Researcher: A phenylalanine on a helix sits in the middle of this site, with polar and charged residues around it. The target is a JAB1/MPN/MOV34 metalloenzyme domain-containing protein from Beggiatoa.

Target sequence: MPMTVQLPRLLVLKLLEYAQHQANLDVYGLIGQTEGGSLHCYPATTHTPHTVDPQQYAELFKQMEQQQQQLFAVYRSYPTAPAYPASHDTVLTLYPNALYLIISLNTKGVLEIRGFQRHADCIQEVVLEVPTE

Starting minibinder: SRYDEALRGRQGIEVVRAYAELFELWAEFVRVRESEGGSDEEAREILRRMADLVAQVSSSRRAREFLENLDIDGLSEDEYDDVLEEMLRFFPQ

Co-folded model of the target and the binder:
């Protein structure tokens, strides 16, 4: 059975806004989750579209630890390509239990968000559900 | 879930701290490898510290087998990135 993940509408809109405002640059970051289930974005401030910047990730994880949150997802945009599994960005596949969120253009040129998760040794797409609130 | 949500929450926060430490070590490793005066022994010591961190956060059979077979002194330069990426794969969520 494919996994289904609930995303707050405001989180989805925020991620799409990030990707739109940085139209020619990849945006990336982390999403942390509080004990109560609230989700918070930790956006990267340095743009390194093709490689891991370990200093940046260290800073983001330190911020998340300081807020006593656990890792919910890793996100990345591909502003000039359709969303698909992160075969071109192996860093997103290094978090074996994390949700991978990819923001990119669909075939109509509109930004979309898709989710992926590792299941065994395969990356599988998850169903993203956005509540009507 | 089989685990208490409070216990799982504490374990998740400890994993986030471990990610912060691992990426800090990775950043230090990159600086050592890119500096003209950086030594192979400094780089290998950082890799040993990363391996110790993996051992602290993972109890999986794959992680134990990876660490038991890891020969940091025998690694060539073209193997360092693969070893670092594999260490990230053993961090639990």

Modeller: Every structure and binding outcome here is computed, with nothing measured. The binder's first helix lies across that residue, target Phe61, while its fourth helix and tail approach target Leu94. Substitutions are always in the binder, and each mutant is compared with the template, the best design so far.

Researcher: Does changing Val16 to Tyr and Arg17 to Gly help or harm binding?

Modeller: It harms predicted binding greatly. Val16 nestles among target Phe61, Met64, Glu65, Gln70 and Leu71, and Arg17 rests against target Glu65. The mutant has no reliable placement. Tyrosine may be too bulky, and glycine may loosen the helix.

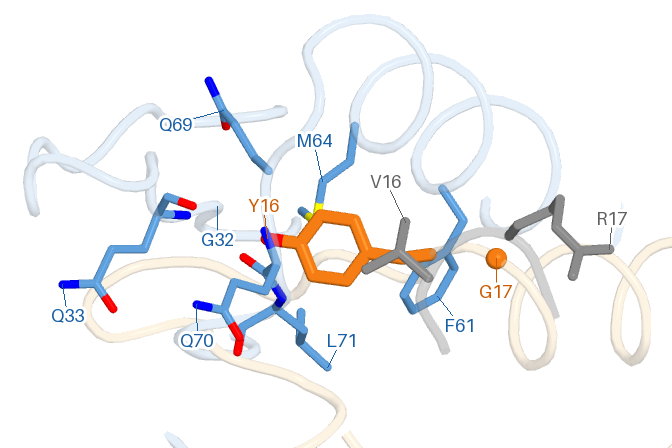
Val16 to Tyr and Arg17 to Gly near target Phe61, Met64 and Leu71, with old side chains gray, new ones orange and target residues blue. The close-ups each come from a single predicted structure, whose polar contacts are dashed; the discussion ignores those that don't recur across predictions.

Researcher: Does Val16 to Leu with Glu24 to Gly outperform the template?

Modeller: No, it is predicted to underperform badly, without a dependable pose. Leucine keeps position 16 hydrophobic but changes its shape, while glycine cannot make Glu24's salt bridge to target Lys62. Either could be responsible.

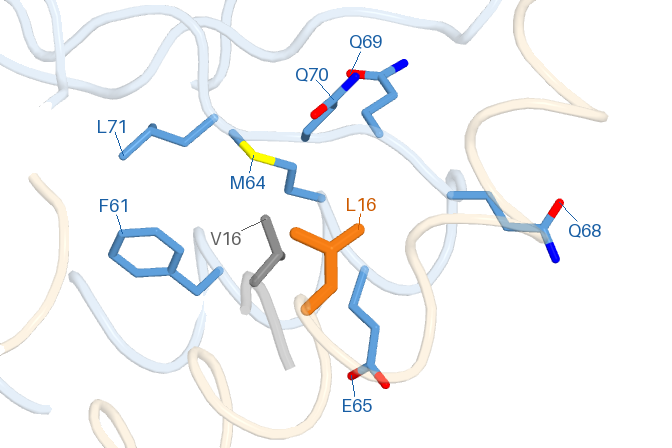
Val16 to Leu beside target Phe61, Met64 and Leu71.

Researcher: Do Phe23 to Leu and Glu85 to Ser reduce binding?

Modeller: Yes, sharply in the prediction, which leaves the docking uncertain. Phe23 lies against target Pro54, Tyr57, Ala58, Phe61 and Tyr95, a broad hydrophobic patch that leucine probably covers less well. Serine also shortens Glu85, which touches target Leu94.

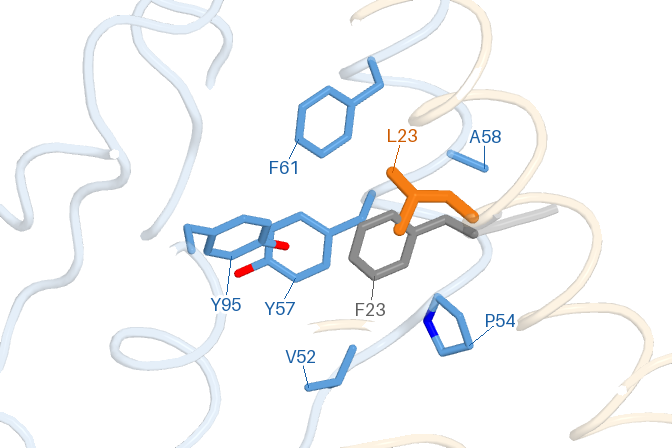
Phe23 to Leu among target Pro54, Tyr57 and Phe61.

Researcher: Should Phe23 to Trp with Gln93 to Tyr be avoided?

Modeller: Yes, predicted binding drops steeply and no convincing complex forms. Tryptophan is still aromatic, but its larger ring may not fit the patch. The terminal Gln93, which touches target Asn97, changes too, so the cause stays open.

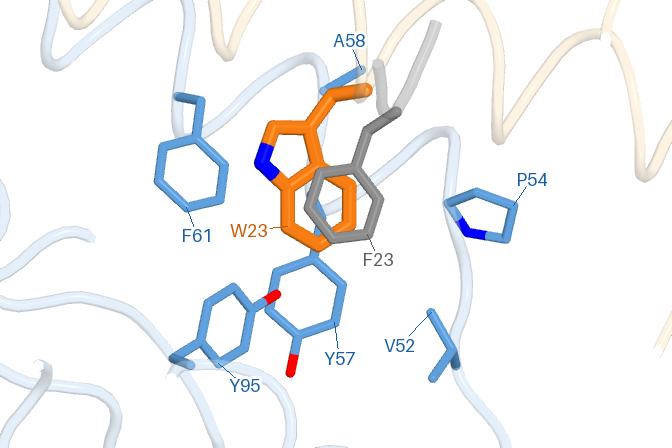
Phe23 to Trp among target Tyr57, Phe61 and Tyr95.

Researcher: Might Ala20 to Leu with Phe91 to Trp bind more poorly?

Modeller: Yes, much poorer binding is expected, with no settled pose. Ala20 sits against target Phe61 and Lys62, where a longer side chain could push the helices apart. Phe91, in the binder's tail, only grazes target Pro96.

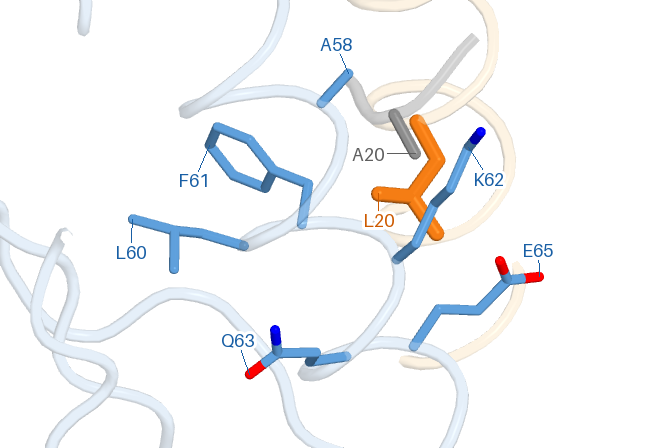
Ala20 to Leu facing target Phe61 and Lys62.

Researcher: How does Val16 to Ser with Glu85 to Val compare with the template in affinity?

Modeller: It falls far short in the prediction and cannot be placed reliably. Serine puts a small polar group into Val16's largely hydrophobic niche, and valine alters the side chain beside target Leu94. Larger and smaller replacements at 16 both fare badly, suggesting a close fit, though none comes alone.

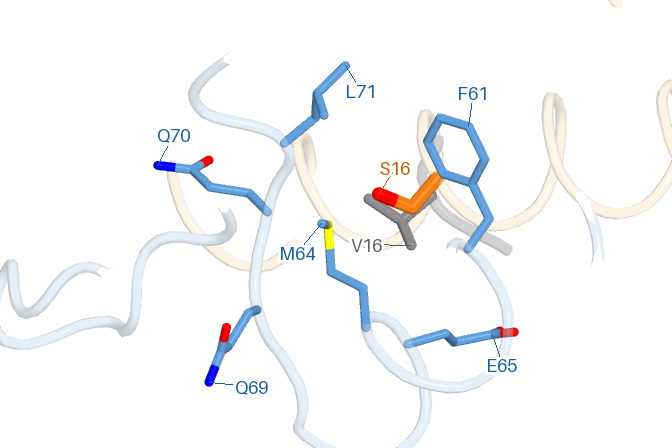
Val16 to Ser near target Phe61, Met64 and Leu71.

Researcher: Tell me plainly whether Ala20 to Tyr with Arg31 to Thr helps or harms.

Modeller: It harms predicted binding severely, leaving no trustworthy pose. Tyrosine would need much more room than alanine against target Phe61 and Lys62. Threonine is probably too short to keep Arg31's hydrogen bond to target Gln55.

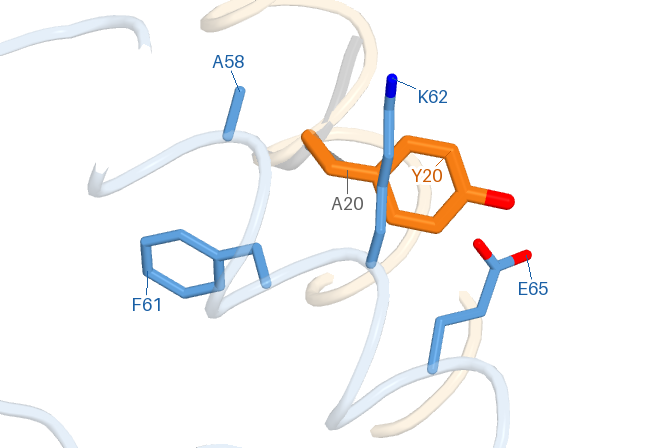
Ala20 to Tyr beside target Ala58, Phe61 and Lys62.

Researcher: Does Phe23 to Met with Val30 to Phe beat the template?

Modeller: No, it is predicted to do much worse, with its position unresolved. Flexible methionine lacks the flat ring that seems to suit the patch by target Tyr57 and Phe61. Val30 just brushes target Pro54, and phenylalanine there might add crowding.

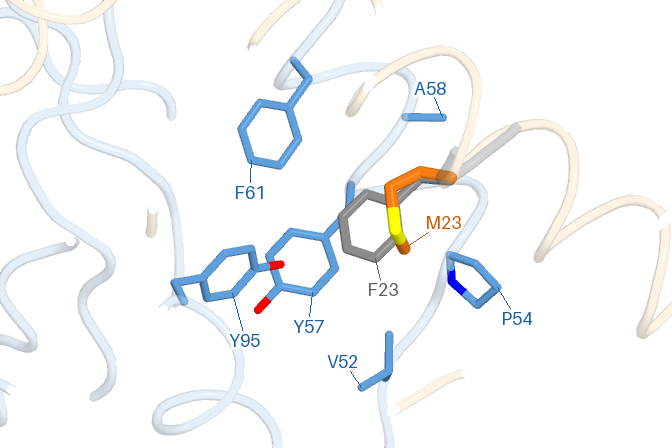
Phe23 to Met near target Pro54, Tyr57 and Phe61.

Researcher: Do Gly9 to Arg and Tyr19 to Gly reduce binding?

Modeller: No, they increase predicted binding. Gly9 hardly reaches target Gln70, whereas Arg9 forms a salt bridge with target Glu35 and a hydrogen bond to the backbone of target Gln68. It also has a backbone hydrogen bond with target Gln70. Gly19 gives up most of Tyr19's contact with target Phe61 and Tyr95.

Elsewhere, Phe23 trades target Tyr95 for Leu94, Trp26 gains target Val52, and Arg89 no longer brings its positive charge close to target Arg118. The new polar anchor plausibly helps, but removing the tyrosine may also let the helix settle. Both substitutions join the template.

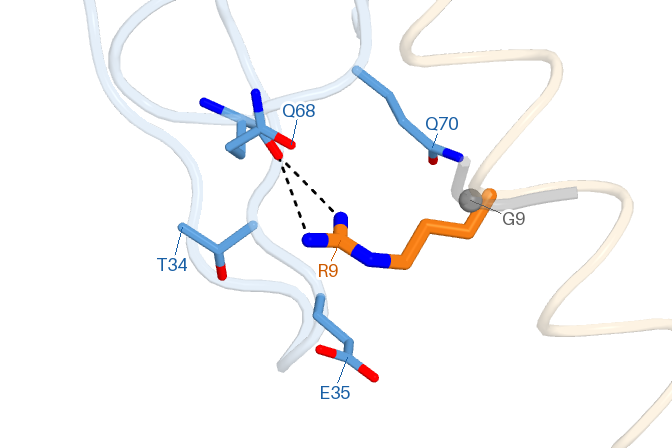
Gly9 to Arg with target Glu35, Gln68 and Gln70.

Researcher: Should we avoid Ile13 to Val with Ala20 to Ile?

Modeller: Yes, modelled binding falls far below the new template, and the pose is uncertain. Valine trims Ile13's reach toward target Gln68. Isoleucine, like leucine and tyrosine, enlarges position 20, which fits the idea that target Phe61 and Lys62 leave little space.

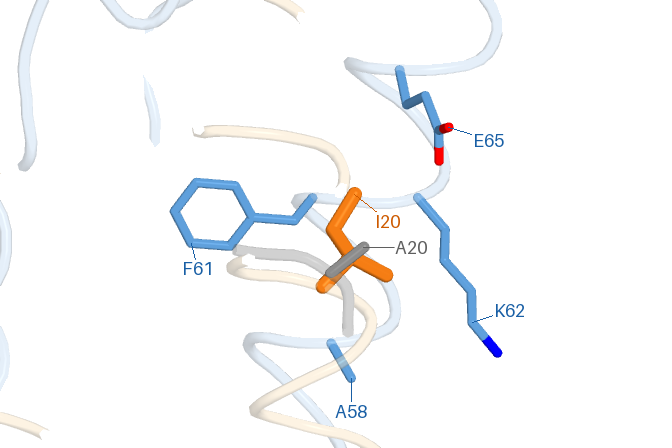
Ala20 to Ile facing target Phe61 and Lys62.

Researcher: Would you expect Trp26 to Met with Pro92 to Ala to bind more poorly?

Modeller: Yes, far more poorly, with no clear docking predicted. Trp26 spreads over target Val52, Pro54 and Thr90, a surface that slender methionine probably cannot cover. Alanine also removes the ring that Pro92 rests on target Leu94.

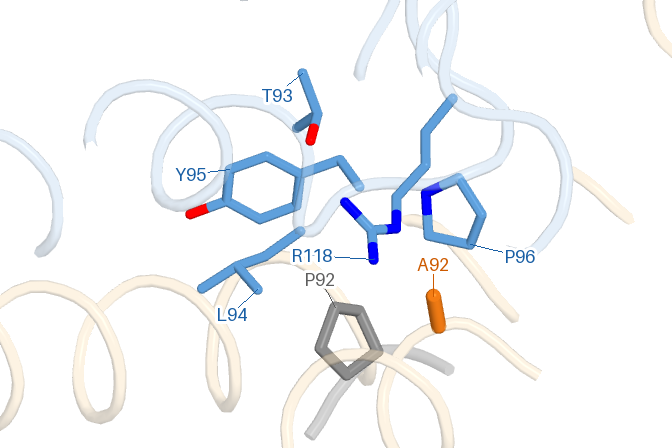
Pro92 to Ala near target Leu94, Tyr95 and Pro96.

Researcher: Where does Ala27 to Arg with Leu88 to Phe stand against the template?

Modeller: Far behind in predicted affinity, and without a credible pose. Ala27 lies close against target Pro54 and Gln55, where arginine may not fit. Leu88 only skims target Leu94 in this template, so its contacts say little about the phenylalanine.

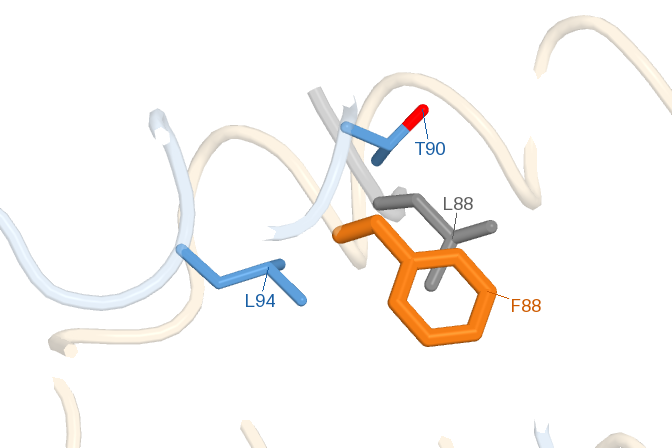
Leu88 to Phe near target Thr90 and Leu94.

Researcher: Does Ile13 to Thr with Glu24 to Phe help or harm?

Modeller: It harms predicted binding greatly, and the binder docks differently. Ile13's contact with target Gln68 and Glu24's salt bridge to target Lys62 are gone. Thr13 instead meets target Arg114, and Phe24 lies against target Leu92, Tyr100, Arg118 and Ile123. An exposed hydrophobic ring may favor another patch, but new contacts need not make a better interface.

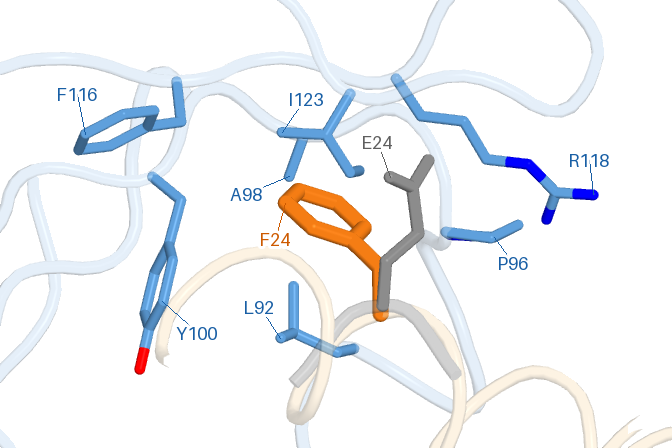
Glu24 to Phe with target Leu92, Tyr100, Arg118 and Ile123.

Researcher: Does Glu24 to Arg with Ala27 to Val outperform the template?

Modeller: No, it underperforms heavily in the prediction and finds no firm placement. Arginine would put a positive charge beside target Lys62, turning attraction into repulsion. Valine adds a branched side chain against target Pro54 and Gln55.

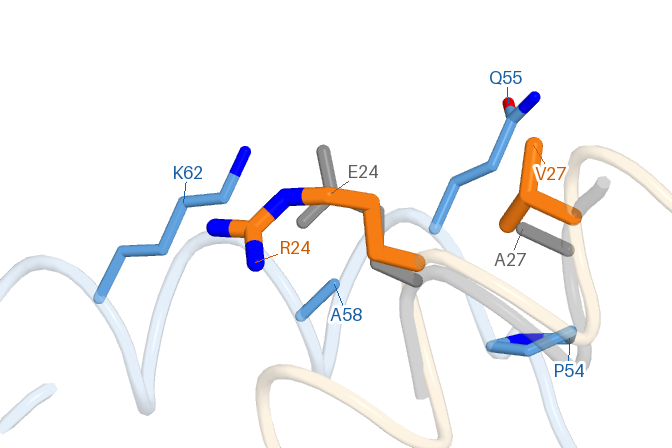
Ala27 to Val and Glu24 to Arg near target Pro54, Gln55 and Lys62.

Researcher: Does Ala27 to Val with Phe91 to Ala reduce binding?

Modeller: Yes, predicted binding falls a long way and the pose is unreliable. With Glu24 intact this time, suspicion of the valine grows. But Phe91 leans on target Leu94 in this template, and losing that ring could also be costly.

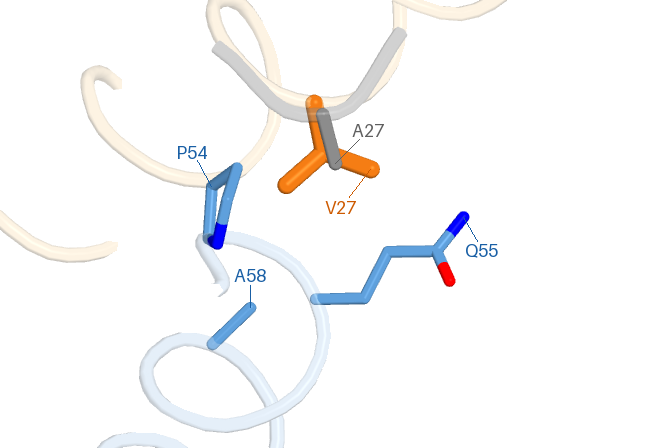
Ala27 to Val beside target Pro54, Gln55 and Ala58.

Researcher: Should Arg17 to Met with Pro92 to Thr be avoided?

Modeller: Yes, expected binding drops greatly, with no well-defined complex. Methionine keeps much of Arg17's length but loses the positive charge beside target Glu65. Threonine replaces Pro92's ring at target Leu94 with a polar, branched group. Their effects cannot be separated.

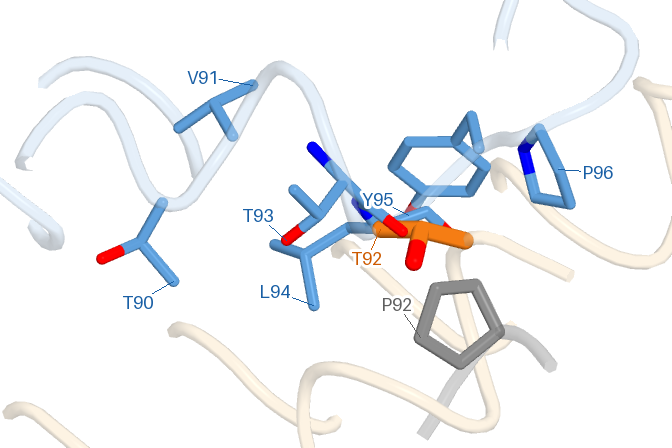
Pro92 to Thr near target Leu94, Tyr95 and Pro96.

Researcher: Might Ala27 to Leu with Leu88 to Phe bind more poorly?

Modeller: Yes, it should bind far worse, and its placement is doubtful. Arginine, valine and leucine at 27 all accompany large losses, consistent with tight space against target Pro54 and Gln55. The recurring Phe88, at a position near target Leu94, may share the blame.

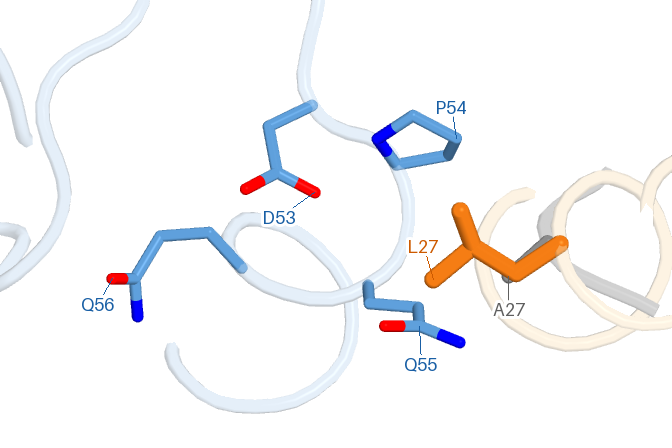
Ala27 to Leu beside target Pro54 and Gln55.

Researcher: How does Arg9 to Leu with Phe23 to Ser compare in affinity?

Modeller: It is predicted to fall far short of the template, with no dependable docking. Leucine cannot make Arg9's salt bridge to target Glu35, and serine would leave the hydrophobic patch around target Tyr57, Phe61 and Leu94 largely uncovered.

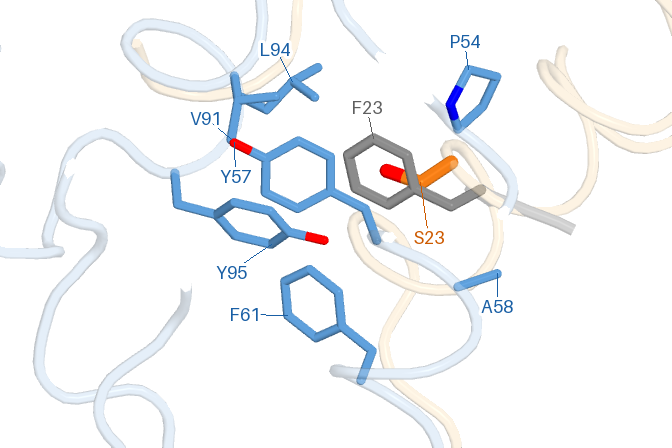
Phe23 to Ser among target Tyr57, Phe61 and Leu94.

Researcher: Does Val15 to Leu with Pro92 to Gly help or harm?

Modeller: It helps predicted binding, and both substitutions are kept. Leu15 contacts target Tyr95, as Val15 does. Gly92 gives up proline's contact with target Leu94 and only brushes target Pro96, while Glu24 now lies against target Lys62 as well as pairing with its charge.

The contacts don't fully explain the gain. Leucine may fit better or steady the helix, since it favors helices more than valine does. Glycine may allow a tail shape that proline, alanine and threonine resist.

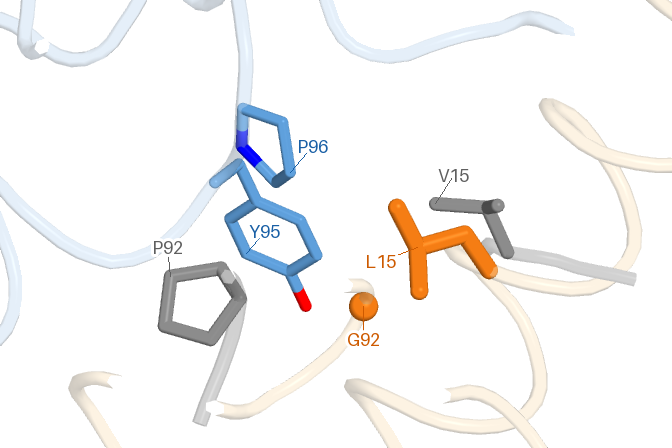
Pro92 to Gly and Val15 to Leu near target Tyr95 and Pro96.

Researcher: Which design is best overall?

Modeller: The one carrying Gly9 to Arg, Val15 to Leu, Tyr19 to Gly and Pro92 to Gly. It is predicted to bind far better than the start, with a confidently modelled interface.

Final sequence: SRYDEALRRRQGIELVRAGAELFELWAEFVRVRESEGGSDEEAREILRRMADLVAQVSSSRRAREFLENLDIDGLSEDEYDDVLEEMLRFFGQ

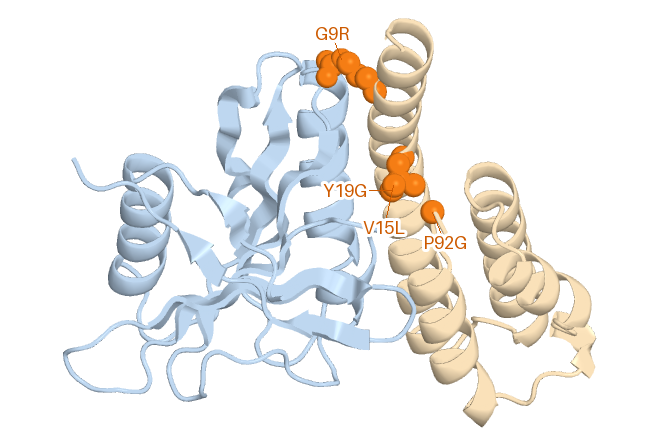
The final complex, with the target pale blue, the binder pale orange and the side chains that differ from the start as orange spheres.

Researcher: What does this target want from a binder?

Modeller: Every substitution comes paired, so single-position preferences are inferences. The predictions favor a helix with a closely fitted hydrophobic face: compact Val16 by target Met64 and Leu71, Phe23's ring by target Tyr57 and Phe61, and broad Trp26 over target Val52 and Pro54. Binder positions 20 and 27 appear to need something as small as alanine.

Around that core, they favor complementary charges, with Arg9 at target Glu35, Arg17 near target Glu65 and Glu24 at target Lys62. Ile13 rests on target Gln68, while Leu15, Leu88 and Phe91 cover target Leu94 and Tyr95. Glycine is accepted at binder positions 19 and 92.

They disfavor bulk at 20 or 27, reshaping Val16 or Phe23, shrinking Trp26, and removing or reversing those charges.